User: The target is an ATPase from the Bacteroidota/Chlorobiota group.

Target sequence: MLTKISLSLTVLMFWFAQGFSVQIAQEQSKSTEFKVYGECGMCKTRIENAAKIEGVKSASWDKESQMLKIDFNSTLVKLTDIHKNIAKVGHDTDKEKAEDGVYKKLPPCCKYERP

Starting minibinder: LEETFRQIVETFMQIMETAMRMMYLTRRLEEADARDPDPENPEAREIRRQLRKLHRRLMRLLRKLAMLHMIYMILAAQQ

This is the structural model for those sequences.
Amino acid sequence: MLTKISLSLTVLMFWFAQGFSVQIAQEQSKSTEFKVYGECGMCKTRIENAAKIEGVKSASWDKESQMLKIDFNSTLVKLTDIHKNIAKVGHDTDKEKAEDGVYKKLPPCCKYERP
Amino acid sequence: LEETFRQIVETFMQIMETAMRMMYLTRRLEEADARDPDPENPEAREIRRQLRKLHRRLMRLLRKLAMLHMIYMILAAQQ
């Protein structure tokens, strides 16, 4: 049955659910940066896509500094999992090494000098 | 109109239940990390897996609520 009360309730439930959910997501947000080895713009895309696993809010890699800046929710994902996923696509980090086979399959412009 | 309102209430209740379960598991995660700070702590890793599952459910329910709310507003305007 359509009433002014029903319309008011639907609006209140909608806004409350949205606000409550945002609050939960923000409680454990962390920012950090770490070194990821790469050479070129194609590396930037590959590294950032690999870093954006579930729980990562943003990832930005800079080729000049070779630093990846990330914001993530520490209740959903651990930093070590982010490192491992980047290594999985062929890019060494300061904490995880890529498998040789994956590294060798990188495009020529992405064949950075391994540490 | 009545059916859409019922679905909105049901979806809202599911959102609240999901969110409360996530809050409970977040507390348990903090306790598990305190007991064993090892990055490979199996208890903490399992709780994170459950939290990711609930987070996906919460996102699906929020999208459903938005859709139902839009449908309700359209139907109400036709009255």

Expert: All structures and binding effects here are computed, not measured.

User: The first step changes the binder's E to K at position 2, M to E at 23, E to Y at 40 and L to M at 51. E2 has no steady contact, M23 grazes target F20, E40 pairs with target K84, and L51 rests on target T75. Could this tighten the hold?

Expert: No, the predicted hold stays similar, so the starting sequence remains the working design. Y40 trades the salt bridge for a hydrogen bond and packing with K84, M51 grazes target T75 and L76, and K2 and E23 make no steady contact.

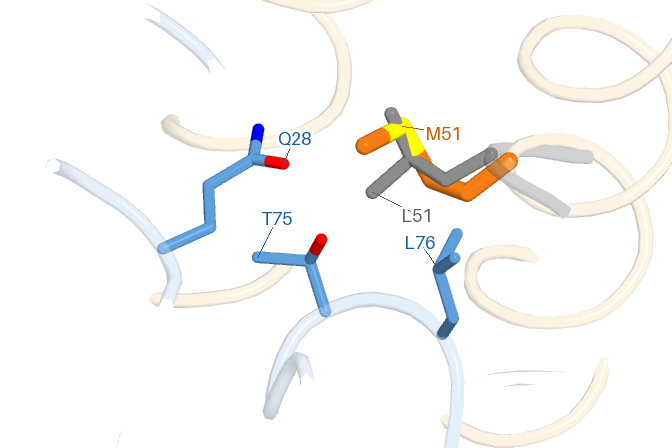
L to M at binder position 51 near target Q28, T75 and L76, with the old side chain gray, the new one orange and target residues blue. Each close-up shows one of several predicted models, with close polar atoms joined by dashes; a bond that most other predictions lack is treated as absent in the text.

User: Binder H69 packs against target T10 and F14. Is H to Q at position 69 an improvement or a regression?

Expert: A predicted improvement, and it enters the working design. Q69 keeps both contacts and adds a hydrogen bond to T10. Its flexible amide may suit a polar spot in this largely greasy helix.

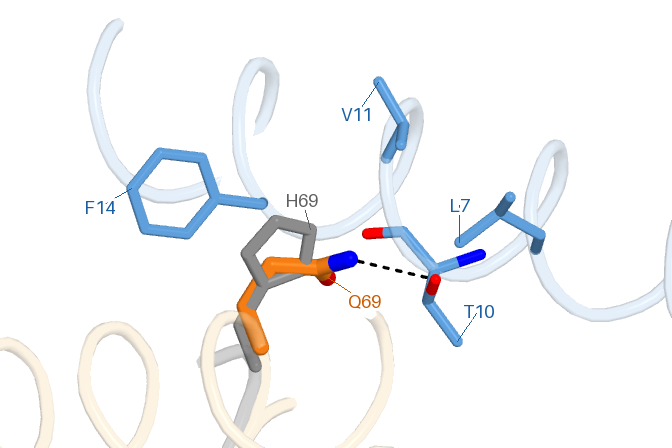
H to Q at position 69, near target L7, T10, V11 and F14.

User: Binder F12 lies against target M13, F16 and A17, and A66 against target F14. Is binding lost with F to L at position 12 and A to R at 66?

Expert: Yes, predicted binding falls sharply, and both are dropped. L12 reaches only M13, and R66 has no steady partner. Lost hydrophobic packing is the likely cause, though either change could be responsible.

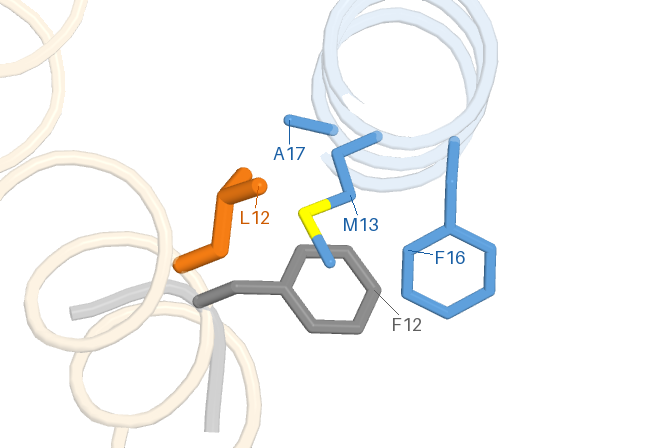
F to L at position 12, near target M13, F16 and A17.

User: Binder R56 packs on target E54 and forms a salt bridge with it. Could R to S at position 56 give a tighter hold?

Expert: No, the modelled hold is looser, so R56 stays. Serine still hydrogen-bonds to E54, but probably cannot replace arginine's charge and reach.

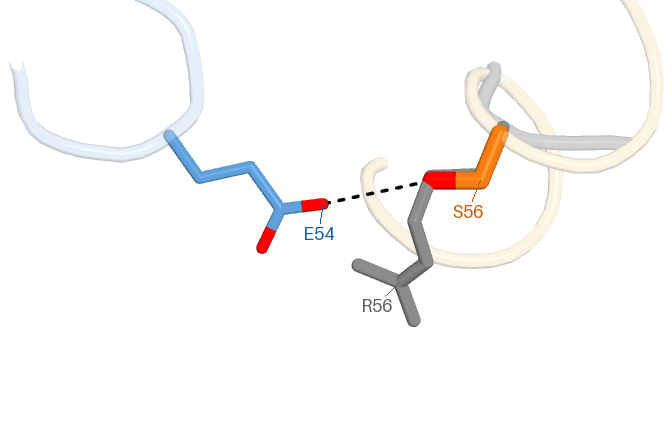
R to S at position 56, near target E54.

User: Binder P39, in the loop, touches target K78 and T80, and L51 touches target T75. How do P to D at position 39 and L to M at 51 compare with the working design?

Expert: They are predicted to improve it, and both are kept. D39 hydrogen-bonds to target T80 and forms a salt bridge with K84, despite lying near the like-charged D81. M51 only brushes T75 and L76. The new polar contacts may explain the gain, but neither change is tested alone.

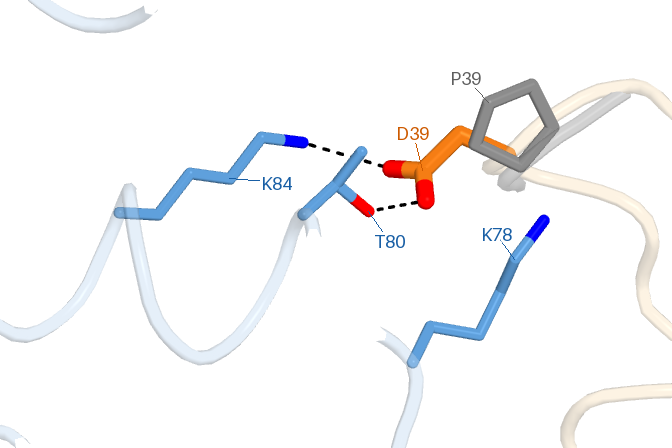
P to D at position 39, near target K78, T80 and K84.

User: Next come D to N at position 36, M to N at 51, Q to H at 69 and Q to A at 78. Binder D36 and Q78 lack steady contacts, M51 brushes target T75 and L76, and Q69 hydrogen-bonds to target T10. Is binding lost?

Expert: No, it is preserved in the prediction, and the working design stands. H69 packs without the hydrogen bond, while N51 gains one to the target's T75 backbone. These may offset each other, but the bond to T10 does not look essential.

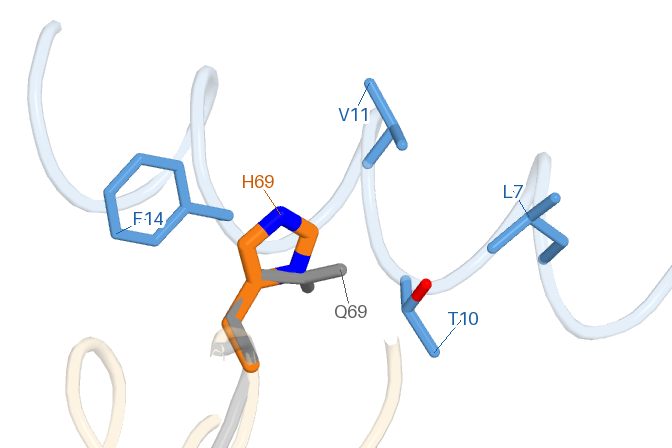
Q to H at position 69, near target L7, T10, V11 and F14.

User: Binder E40 pairs with target K84, and Y72 covers target S6, L7 and T10. Could E to Y at position 40 and Y to Q at 72 strengthen the grip?

Expert: No, the computed grip is similar, and neither is kept. Y40 has no steady contact and Q72 touches only L7, so the lost contacts seem dispensable here.

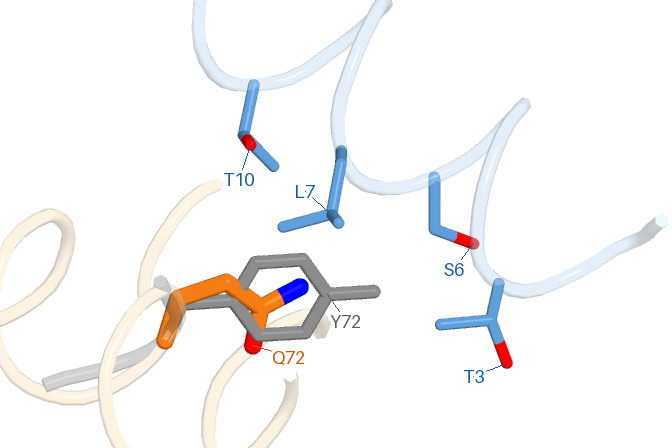
Y to Q at position 72, near target T3, S6, L7 and T10.

User: Binder A76 grazes target T3. Is A to H at position 76 better or worse?

Expert: Neither; it is predicted to perform on par and is set aside. H76 packs on target T3 and L7 and hydrogen-bonds to the T3 backbone, with no clear benefit.

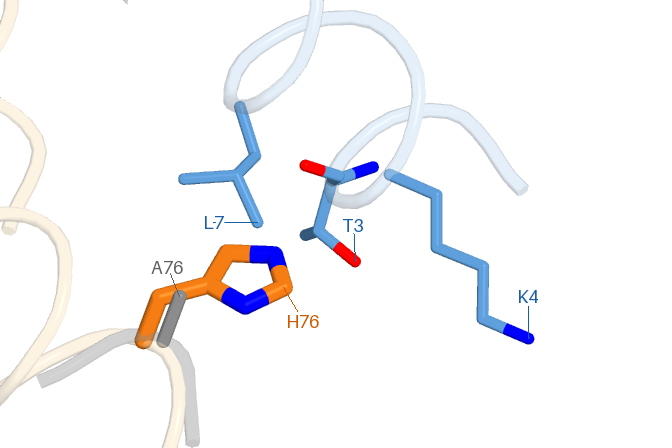
A to H at position 76, near target T3, K4 and L7.

User: Binder A19 touches target F20, and D38 skims target K78. Does binding suffer with A to V at position 19 and D to A at 38?

Expert: No, predicted binding holds, and the working design is unchanged. A38 still skims K78. V19 also reaches target I24, but binder M23 loses F20, perhaps an even trade.

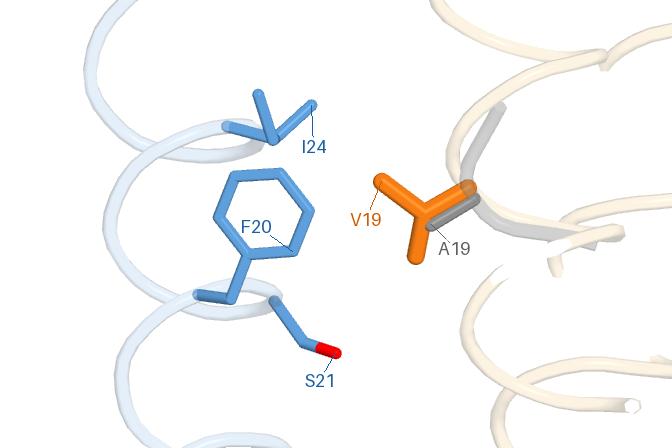
A to V at position 19, near target F20, S21 and I24.

User: Now take L to I at position 29, D to A at 39, E to D at 40 and Y to F at 72. Binder L29 touches target T75, D39 and E40 pair with target K84, and Y72 covers target S6, L7 and T10. Is the hold tighter?

Expert: No, the modelled hold is similar, and none is kept. I29, D40 and F72 preserve those contacts. A39 loses its salt bridge, but its backbone bonds to target K78. One acid facing K84 may be enough.

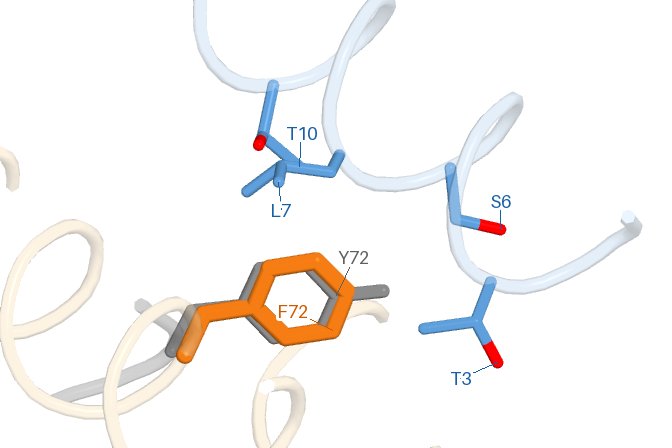
Y to F at position 72, near target T3, S6, L7 and T10.

User: Consider M to L at position 16, M to I at 23, P to N at 37 and R to H at 52. Binder M16 touches target F16, A17 and F20, M23 touches target F20 and I24, P37 skims target K78, and R52 lies on target E54 and L76. Improvement or regression?

Expert: A predicted regression, so all are dropped. I23, N37 and H52 keep their partners, but L16 retains only F20, and binder E40 loses its salt bridge. Branched leucine may fit less well than methionine, though its effect is not isolated.

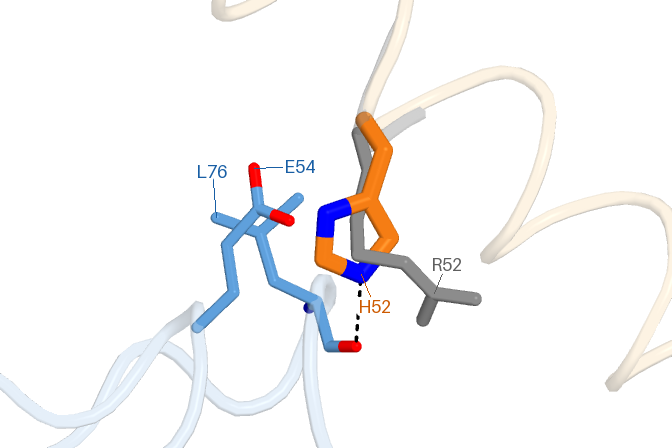
R to H at position 52, near target E54 and L76.

User: Binder A19 touches target F20, and R45 pairs with target D81. Is binding lost with A to I at position 19 and R to S at 45?

Expert: No, it is expected to hold steady, and neither is adopted. I19 still packs on F20, while S45 has no steady contact, suggesting that the bridge to D81 matters little.

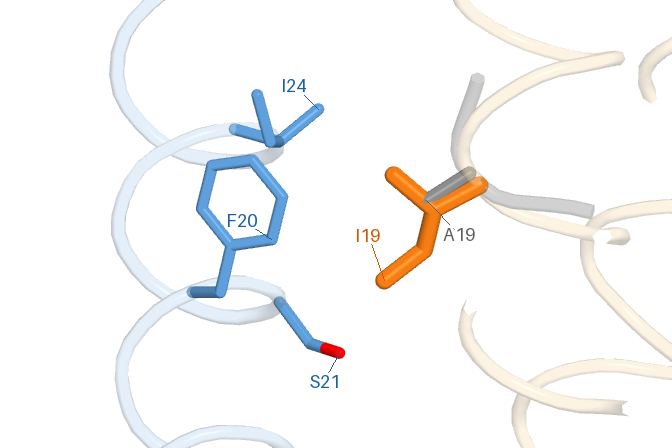
A to I at position 19, near target F20, S21 and I24.

User: Binder L29 rests on target T75, and L62 on target A17. Could L to Q at position 29 and L to F at 62 tighten the hold?

Expert: No, the predicted hold is much looser, and both are discarded. Q29 adds a hydrogen bond to the target's T75 backbone, and F62 spreads onto Q18 and S21, but both salt bridges to K84 vanish. A bulky ring or a polar replacement for leucine may shift the fit.

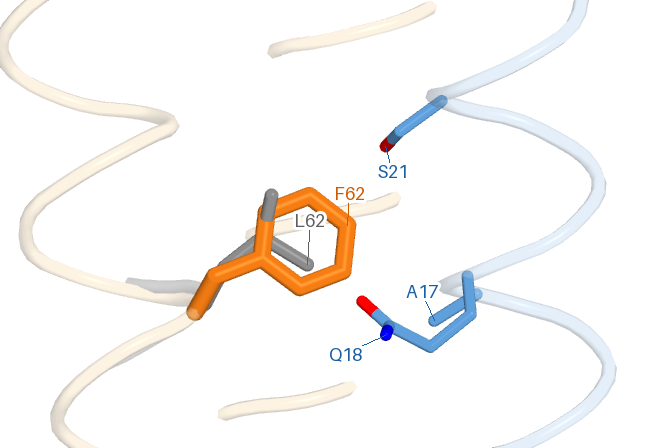
L to F at position 62, near target A17, Q18 and S21.

User: What about D to E at position 33, H to N at 55, R to K at 63 and A to H at 76? Binder D33 and R63 lack steady contacts, H55 touches target L76, and A76 grazes target T3. Better or worse?

Expert: Better in the prediction, and all four join the working design. E33 brushes target K78, N55 keeps L76, K63 stays free, and H76 again engages T3 and L7. Since H76 alone made no clear difference, the contacts do not readily explain the gain.

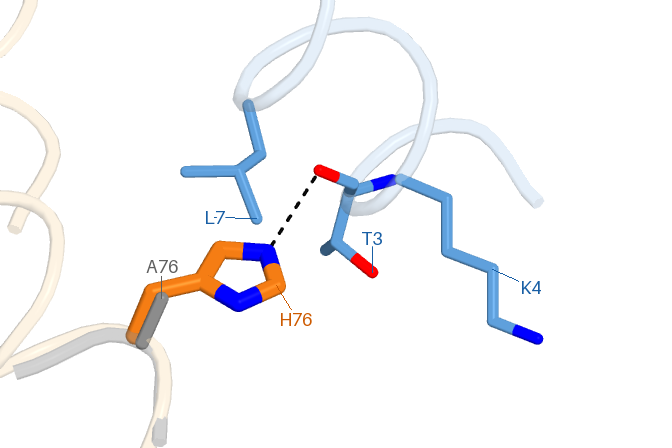
A to H at position 76, near target T3, K4 and L7.

User: Next are M to Q at position 23, D to N at 36, P to E at 42 and M to I at 70. Of these binder residues, only M23 steadily touches the target, at F20 and I24. Does binding decline?

Expert: No, computed binding is preserved, and the working design stays. Q23 keeps only I24 and the others remain unengaged, so these positions seem tolerant.

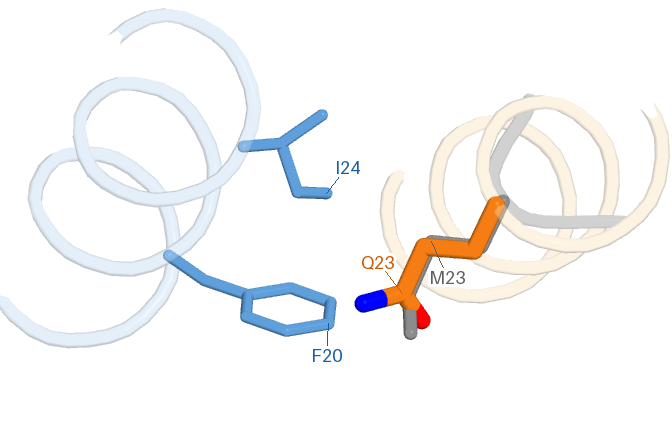
M to Q at position 23, near target F20 and I24.

User: Binder I8 packs on target T10, and L58 skims target S21. Could I to W at position 8 and L to S at 58 give a firmer grip?

Expert: No, the predicted grip is far weaker, and both are rejected. W8 spreads over target T10, M13 and F14, S58 loses contact, and binder F12 and I15 lose packing. Tryptophan may crowd the interface, or serine may weaken the binder's own core.

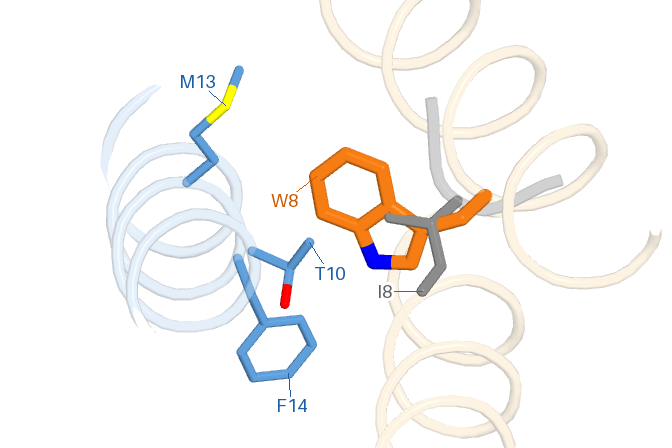
I to W at position 8, near target T10, M13 and F14.

User: Take F to Y at position 12, E to K at 33, M to F at 51 and Q to E at 69. Binder F12 covers target M13, F16 and A17, E33 brushes target K78, M51 touches target T75, and Q69 meets target T10 and F14. Improvement or regression?

Expert: A large predicted regression, so none is kept. Y12 keeps its partners, K33 loses contact, and F51 adds target L76. E69 still bonds to T10 but swaps F14 for V11. Placing a hydroxyl or a charge against the greasy helix may be costly, though the cause is unresolved.

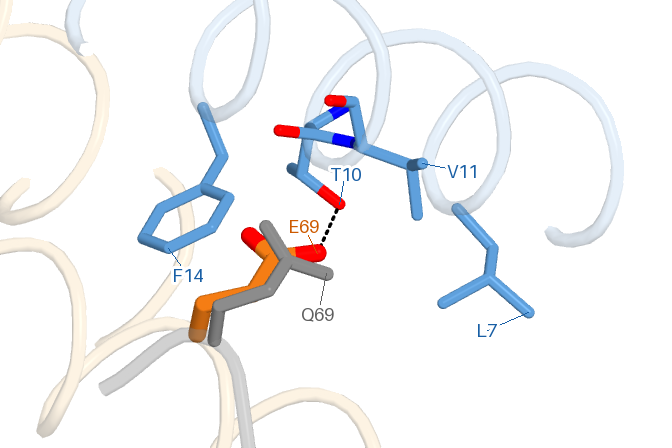
Q to E at position 69, near target L7, T10, V11 and F14.

User: Is binding lost with M to F at position 16, M to W at 23, M to H at 51 and Q to H at 69? Binder M16 touches target F16, A17 and F20, M23 touches target F20 and I24, M51 touches target T75, and Q69 bonds to target T10.

Expert: Yes, modelled binding drops steeply, and all are discarded. The new ring at 16 keeps only F20, W23 merely grazes target E27, H51 adds target L76, and H69 loses the hydrogen bond. H69 was tolerated earlier, so poorly fitting rings at 16 and 23 are plausible causes.

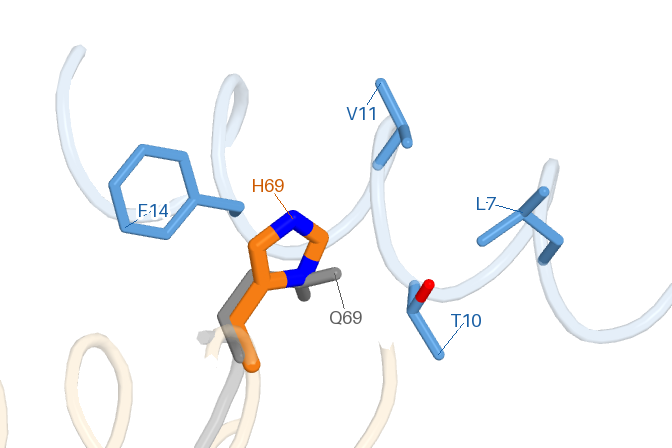
Q to H at position 69, near target L7, T10, V11 and F14.

User: Which design is best overall?

Expert: The working design from step 14, carrying E33, D39, M51, N55, K63, Q69 and H76. It is predicted to bind far better than the start, with a confidently modelled interface.

Final sequence: LEETFRQIVETFMQIMETAMRMMYLTRRLEEAEARDPDDENPEAREIRRQMRKLNRRLMRLLKKLAMLQMIYMILHAQQ

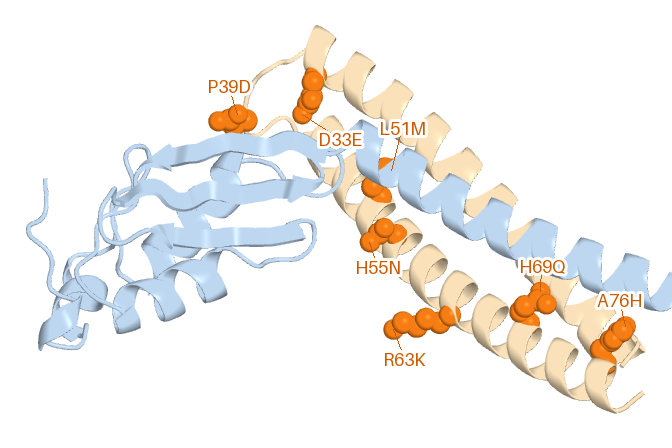
The final complex, with the target pale blue, the binder pale orange and side chains that differ from the start as orange spheres.

User: What does this target want from a binder?

Expert: The predictions favor close hydrophobic packing along the target helix from T10 to F20. The best design supplies it with binder I8, F12, M16, L62 and A66, and every step that replaces one of these fares worse, though always alongside other changes. At binder position 69, they favor a neutral amide beside target T10 and F14.

At the second patch, they favor a long, positive side chain at binder position 56 for target E54, and probably an acid at 39 or 40 for target K84. Binder R48 and R52 add hydrogen bonds to the target's backbone at S74 and L76. Binder positions 19, 45 and 72 look forgiving.

The predictions argue against serine at binder position 56 and, less certainly, against bulky rings at 8, 16 and 62 or new charges against the greasy helix. Extra contacts alone do not reliably improve predicted binding.